# Tuning a nanobody against ComGG

A glutamate sits beside a pair of leucines on a helix of the Lactococcus competence protein ComGG, placing a charge against a greasy patch. The starting nanobody was modelled covering that helix, with its CDR3 loop paired against a neighbouring strand. All structures and outcomes here were computed, not measured.

Target sequence: MFSMFLQFYLERQIDDARQLRSEKEQLTAELMVSVALKTDLKSQGQIHFDSGDLSYNLLTDSSASSKITDHSSDEKTYQFSIHLKDGANFQIKN

Starting nanobody: QVQLQESGGGLVQAGGSLRLSCAASGRISSNSIMGWFRKAPGKEREFVAAIRLSSGNTYYADSVKGRFAFSRDNAKNTVYLQMNSLKPEDTAVYYCVAIQILGVTGTTITLKDYWGQGTQVTVSS

Predicted complex (target, then binder):
Amino acid sequence: MFSMFLQFYLERQIDDARQLRSEKEQLTAELMVSVALKTDLKSQGQIHFDSGDLSYNLLTDSSASSKITDHSSDEKTYQFSIHLKDGANFQIKN
Amino acid sequence: QVQLQESGGGLVQAGGSLRLSCAASGRISSNSIMGWFRKAPGKEREFVAAIRLSSGNTYYADSVKGRFAFSRDNAKNTVYLQMNSLKPEDTAVYYCVAIQILGVTGTTITLKDYWGQGTQVTVSS
């Protein structure tokens, strides 16, 4: 009969491996965004990496700017959608 | 705000070694990534190495695994890249980068990134 202790041990090993893979995937997505920001981004577009695809679109600073001030600023915030080749997906705002 | 200062670049013969340093000024949160990218003429920026500060886990590009080693001095807010067995194809401007996670809302991660001005590494044959 399968031991409860062996089952708990195997589940922990699987969870540790999933955590390490998830951390590597998130790191990859974060690094892709950092690289994209060093390029001349348009209002929207897509960039292909060896690790996957990144798409982006410019966000307006809607809540603070639309309510109080008519001054525009050079600050830009983008929404990034990352689709890694291993199947992981991330949404990143910067 | 965070400012990054690279040092340690220079000219070295193939097979030689260099140690790059990146000192951060300002507050770096524990959930940040610090890392290195490089840009060679006519090539895209290439990831080299990174560390997730919270876990201490390090990550390397395949082209540098076994030759480059990442380390840090937490007391001085400084990371290092030891580069051994250097090849002419390692010639590039090396940039230190810090990526701060500002928050997570739902499934969206909000980041702020900082880049150094770069340090030139030239490997002659």

Numbering runs sequentially along each chain rather than following an antibody scheme. Every mutation was made in the binder and judged against the current lead, the best design up to that step.

## Step 1: I99M

In CDR3, I99 lay against target E30, L31 and S34. The predicted effect of I99M on binding was roughly neutral, and it was not kept. Methionine, similarly hydrophobic, reached the same residues, although binder W115 lost a hydrogen bond to target S34.

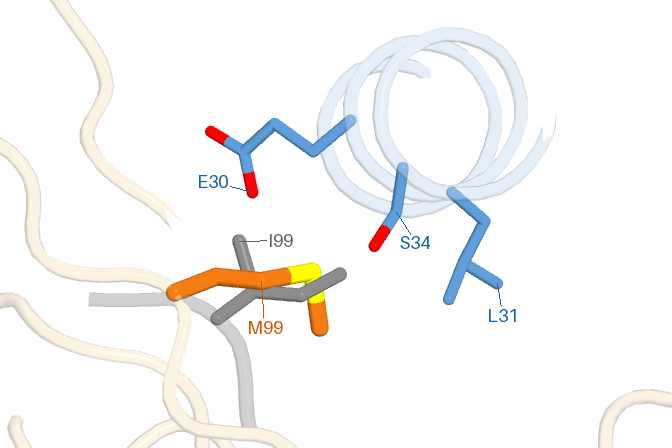
I99M near target E30, L31 and S34, with the old side chain gray, the new one orange and target residues blue. The close-ups each come from a single predicted structure, whose polar contacts are dashed; the text follows the consensus of the predictions, so the two can differ.

## Step 2: R52K and D113A

In CDR2, R52 formed salt bridges with target E23 and E30, while CDR3's D113 hydrogen-bonded to target S34. As modelled, the pair greatly enhanced binding and became the current lead. K52 had no lasting contact, and A113 rested on target S34. Binder I101 gained target E30, while W115 gained target V35 and shifted its hydrogen bond to the S34 backbone. Repacking may have outweighed the lost salt bridges, but neither mutation could be credited alone.

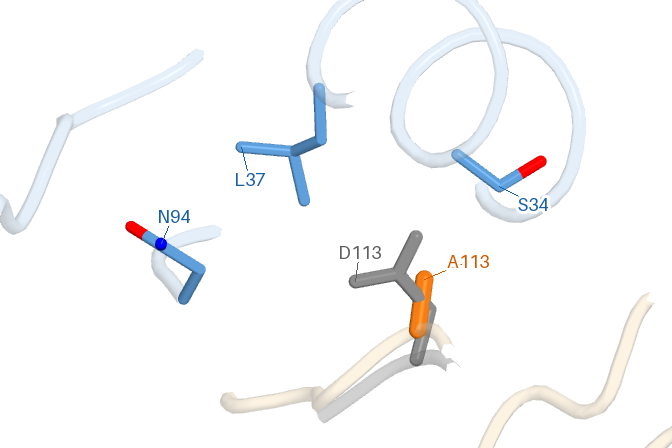
D113A near target S34, L37 and N94.

## Step 3: S55D and T108Y

CDR2's S55 grazed target E23, and CDR3's T108 lay across target Q91, I92 and K93. Predicted binding deteriorated sharply. Y108 kept only Q91, D55 had no stable partner, and binder N57 lost its hydrogen bond to E23, despite new strand contacts elsewhere. Repulsion between acids or tyrosine's bulk could have been responsible.

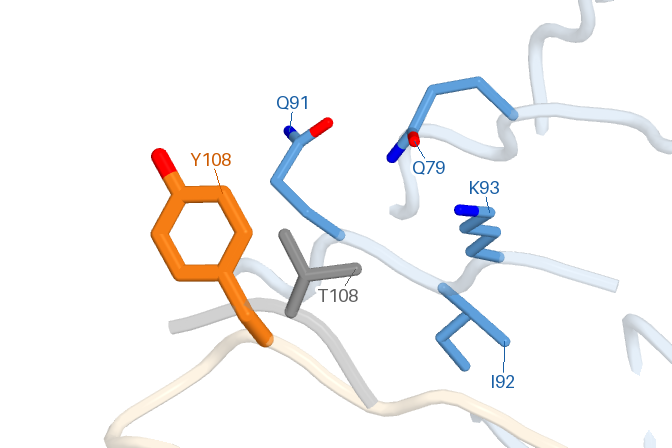
T108Y near target Q91, I92 and K93.

## Step 4: I99K and T107I

I99 touched target L31 and S34, while CDR3's T107 brushed target Q91. Adding these mutations was expected to make binding much weaker. No reliable pose emerged; burying lysine's charge beside a leucine was one plausible cost.

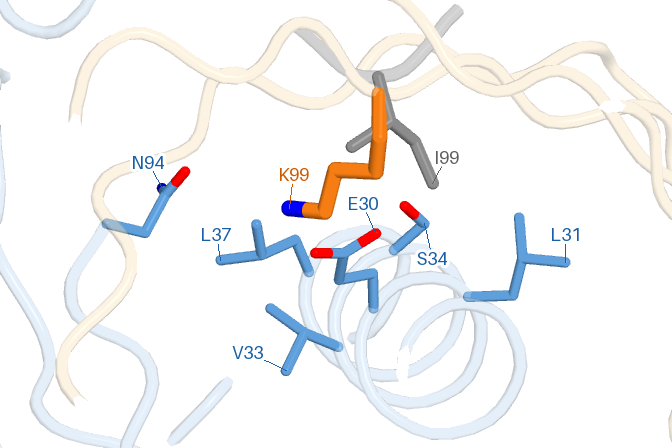
I99K near target E30, L31 and S34.

## Step 5: S55G and I109L

S55 skimmed target E23. CDR3's I109 nestled against target Q26 and I92, its backbone hydrogen-bonded to Q91 and K93. The computed effect was a large reduction in binding. The binder could not be placed with confidence, perhaps because leucine favors strand geometry less than beta-branched isoleucine does, or because glycine loosened CDR2.

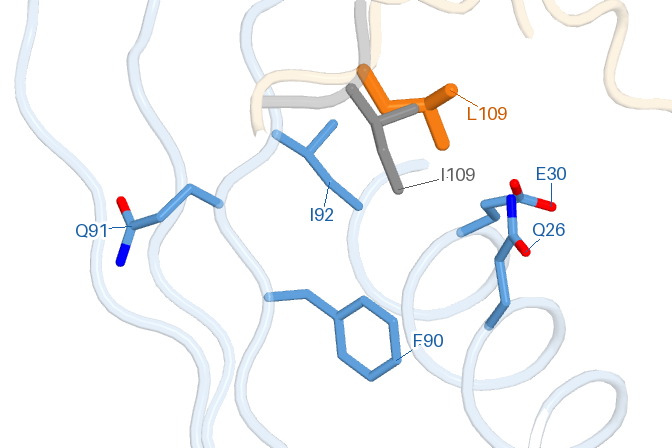
I109L near target Q26, F90 and I92.

## Step 6: S55R and T107Q

S55 and T107 only just reached target E23 and Q91, respectively. The modelled pair appeared to impair binding severely. Arginine might seem suited to a nearby glutamate, but without a trustworthy pose the result went unexplained.

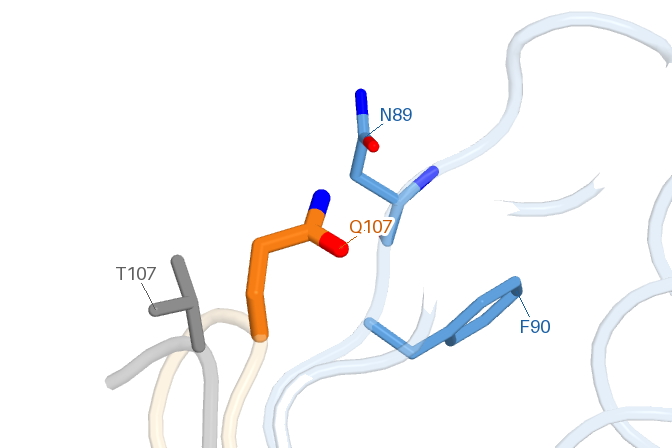
T107Q near target N89 and F90.

## Step 7: T108S and I109L

T108 and I109 ran along the target strand from Q91 to K93, with I109 also touching Q26. Predicted binding fell steeply. The pose was uncertain, and removing adjacent beta-branched residues may have undermined the strand pairing.

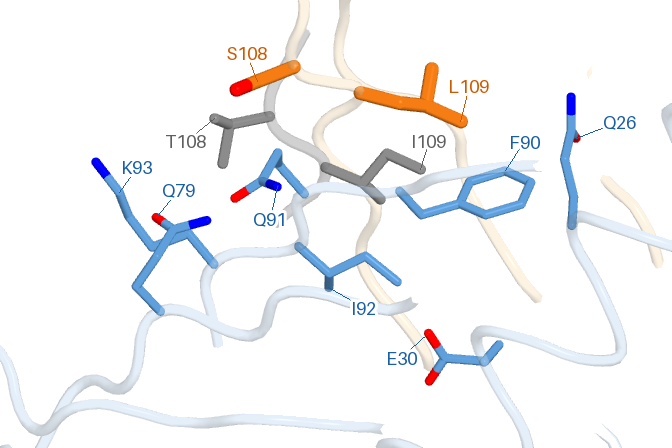
T108S and I109L near target Q26, Q91, I92 and K93.

## Step 8: L111V

CDR3's L111 touched target E30, V33 and I92 and shared a backbone hydrogen bond with K93. Valine was expected to weaken binding greatly. No dependable pose resulted; branching next to the backbone may have fitted poorly at this particular spot.

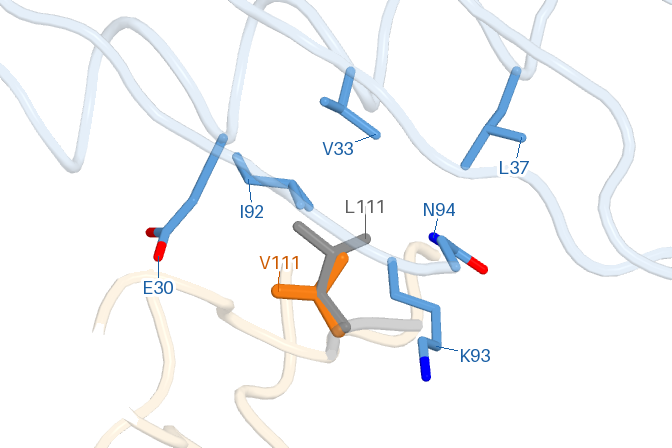
L111V near target E30, V33 and I92.

## Step 9: T110D

CDR3's T110 leaned on target K93. The effect of T110D was a large drop in predicted binding. D110 scarcely reached that lysine, and binder T108 lost contact with it. In this version of the loop, opposite charges apparently could not meet productively.

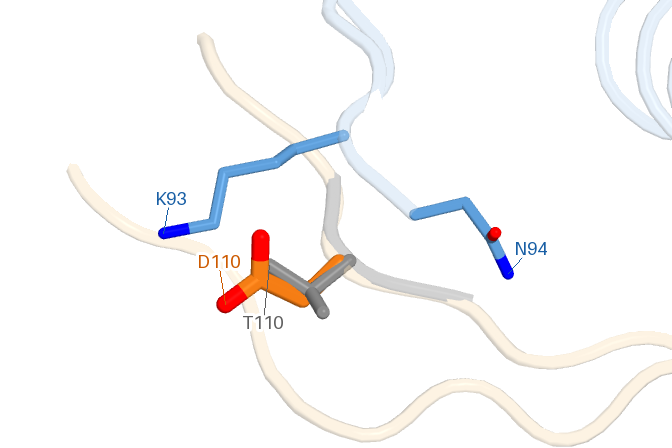
T110D near target K93 and N94.

## Step 10: K52H and I109T

K52 had no consistent partner, whereas I109 bridged target Q26 and I92. In the model, the pair badly impaired binding. No clear pose emerged. Threonine keeps beta-branching but is smaller and polar, so lost hydrophobic packing was a possible cause.

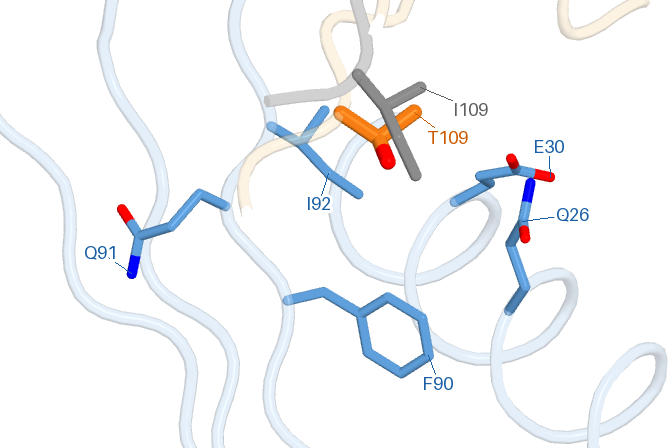
I109T overlaid on the earlier pose, near target Q26, F90 and I92.

## Step 11: L111A and A113D

L111 contacted target E30, V33 and I92, and A113 touched target S34. Predicted binding improved, and this became the current lead, retaining R52K. A111 gave up leucine's packing but kept the backbone bond to target K93 and added one to N94. The restored D113 hydrogen-bonded to target S34 and N94. A smaller residue at 111 may have opened access to N94, though the mutations were not separated.

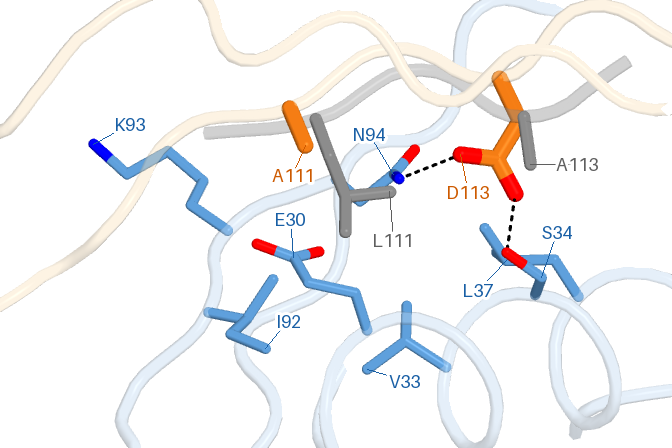
L111A and A113D near target V33, S34, K93 and N94.

## Step 12: T110D

T110 now only grazed target K93. Adding T110D was expected to tighten binding, and it joined the current lead. D110 settled against K93. Binder T107 gained packing with target F90 and a backbone bond to Q91, while T108 lost packing along the strand. The mutation that hurt in step 9 thus helped here, possibly because A111 and D113 had repositioned the loop.

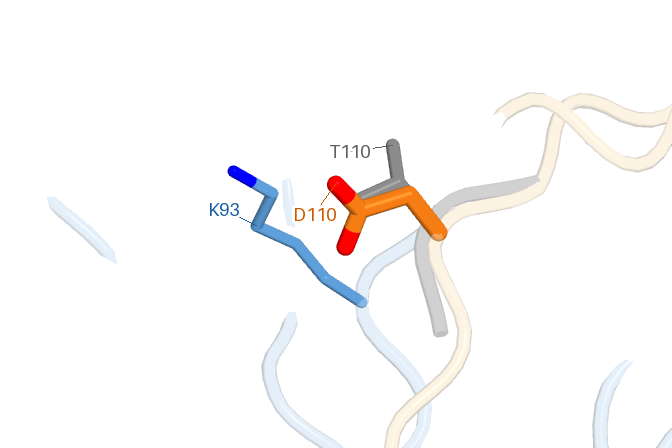
T110D beside target K93.

## Step 13: I109T and A111L

I109 now touched target Q26, E30, F90 and I92, while A111 held target K93 through its backbone. Computed binding deteriorated greatly. The placement was unreliable; either shrinking 109 or restoring bulk at 111 could have disturbed the strand.

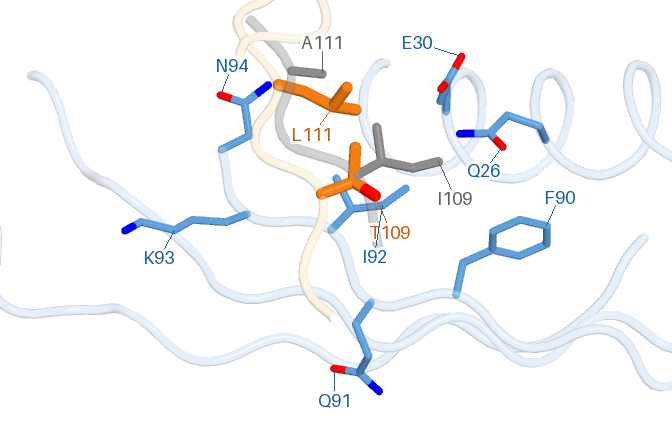
I109T and A111L near target E30, F90, I92 and K93.

## Step 14: D113I

D113 hydrogen-bonded to target S34 and N94. The predicted effect was a large loss of binding. There was no convincing pose, but isoleucine's side chain cannot form those bonds and may also have crowded the site.

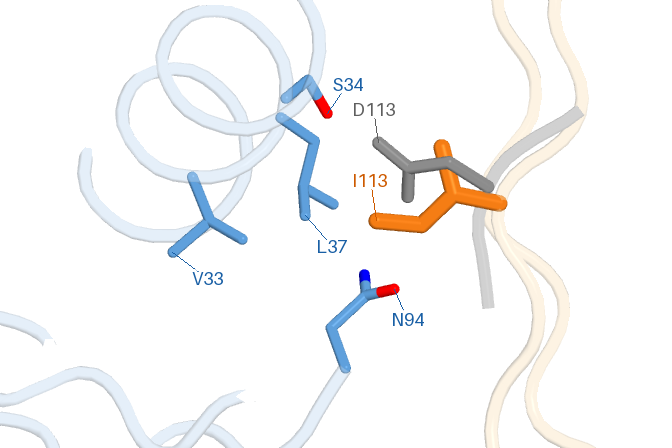
D113I overlaid on the earlier pose, near target S34 and N94.

## Step 15: I101P

CDR3's I101 rested on target E30. Proline appeared to impair modelled binding heavily. That contact disappeared, and gains elsewhere with target L31 and N94 did not compensate. Proline's rigid ring may also have strained the loop.

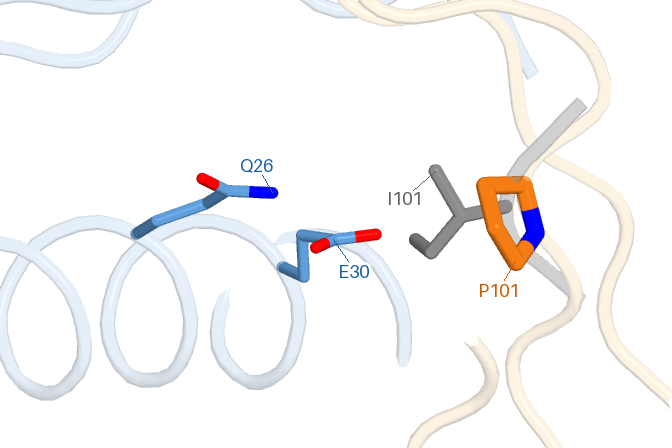
I101P near target Q26 and E30.

## Step 16: Y59E and T108Q

CDR2's Y59 hydrogen-bonded to target E23 and covered K24 and L27, while T108 brushed target Q91. Predicted binding worsened sharply. The pose shifted: E59 kept only L27, Q108 grazed target K93, and binder T107 lost its strand contacts. Replacing an aromatic ring with an acid near target E23 probably contributed.

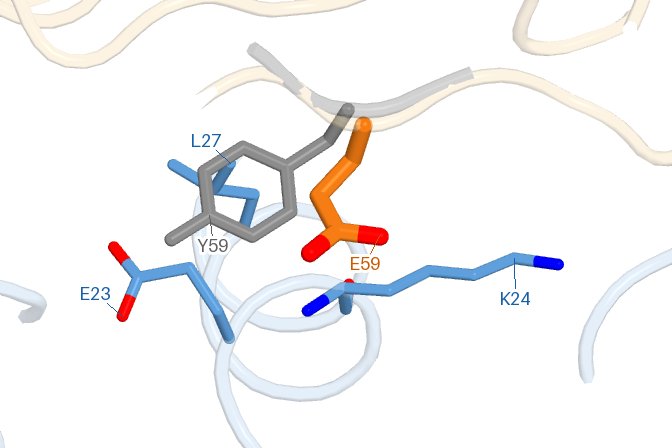
Y59E near target E23, K24 and L27, with the old binder overlaid on the new pose.

## Step 17: A111L and D113M

A111 bonded to the backbone of target K93, and D113 to target S34 and N94. The pair was expected to make binding far weaker. No firm pose emerged, and larger hydrophobic residues plausibly disrupted this polar network.

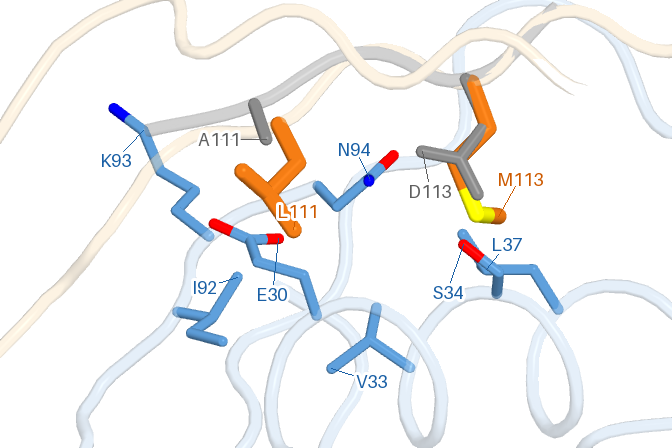
A111L and D113M overlaid on the earlier pose, near target S34, K93 and N94.

## Step 18: T108S

T108 lightly touched target Q91. The computed effect on binding was about neutral, and the current lead stayed. Serine made the same glancing contact, suggesting that threonine's methyl group mattered little in this setting.

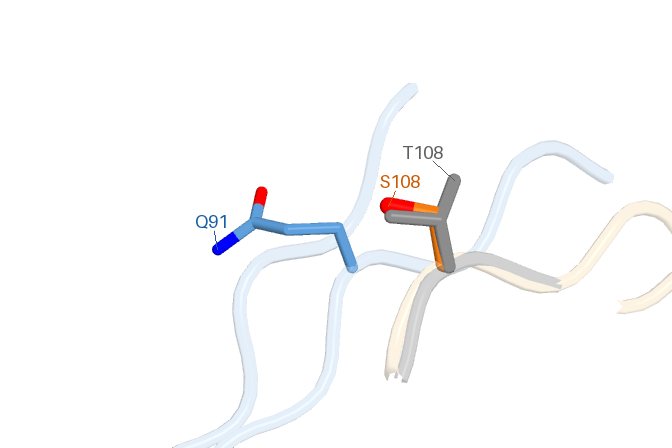
T108S beside target Q91.

## Step 19: I109P and A111L

I109 made backbone hydrogen bonds with target Q91 and K93, and A111 with K93. The modelled pair appeared to damage binding severely. The pose was unresolved. Proline lacks the backbone NH used in strand pairing, a likely cost, although every variant combining L111 with D110 fared poorly.

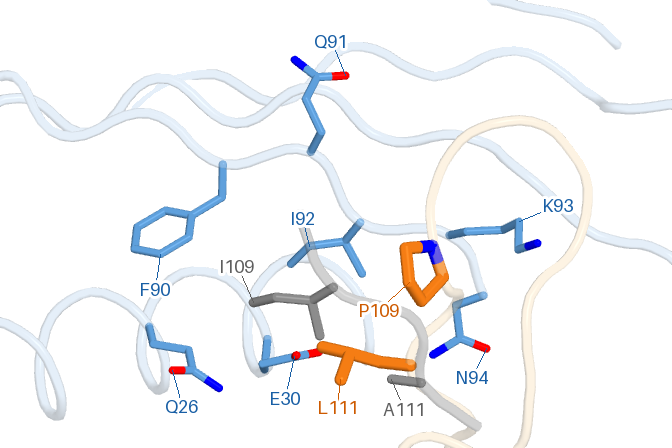
I109P and A111L overlaid on the earlier pose, near target Q91, I92 and K93.

## The resulting design

The best design came from step 12 and carried R52K, T110D and L111A. It was predicted to bind far better than the start, with a confidently modelled interface.

Final sequence: QVQLQESGGGLVQAGGSLRLSCAASGRISSNSIMGWFRKAPGKEREFVAAIKLSSGNTYYADSVKGRFAFSRDNAKNTVYLQMNSLKPEDTAVYYCVAIQILGVTGTTIDAKDYWGQGTQVTVSS

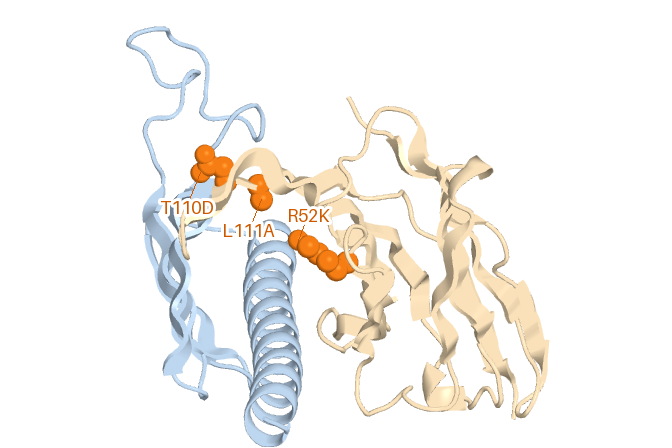
The final complex, with the target pale blue, the binder pale orange and side chains differing from the start as orange spheres.

## What ComGG wants from a binder

The predictions favored a CDR3 that paired with target Q91 and K93 through the backbones of binder positions 107, 109 and 111. Isoleucine at 109 linked helix and strand; leucine, threonine and proline all fared badly there, though always alongside another mutation. Small A111 worked together with D113, which hydrogen-bonded to target S34 and N94, and only in that setting was an acid at 110 favored beside target K93.

Along the helix, the preferred design used Y59's aromatic ring and hydroxyl against target E23, K24 and L27, hydrophobic I99 and I101 against target E30, and the unvaried framework residues F37 and F47 against target L31. It retained lysine at 52, whose separate contribution remained unknown.

The predictions argued against proline at 101, valine at 111 and bulky hydrophobic residues at 113, and less directly against lysine at 99, glutamate at 59 or replacing S55.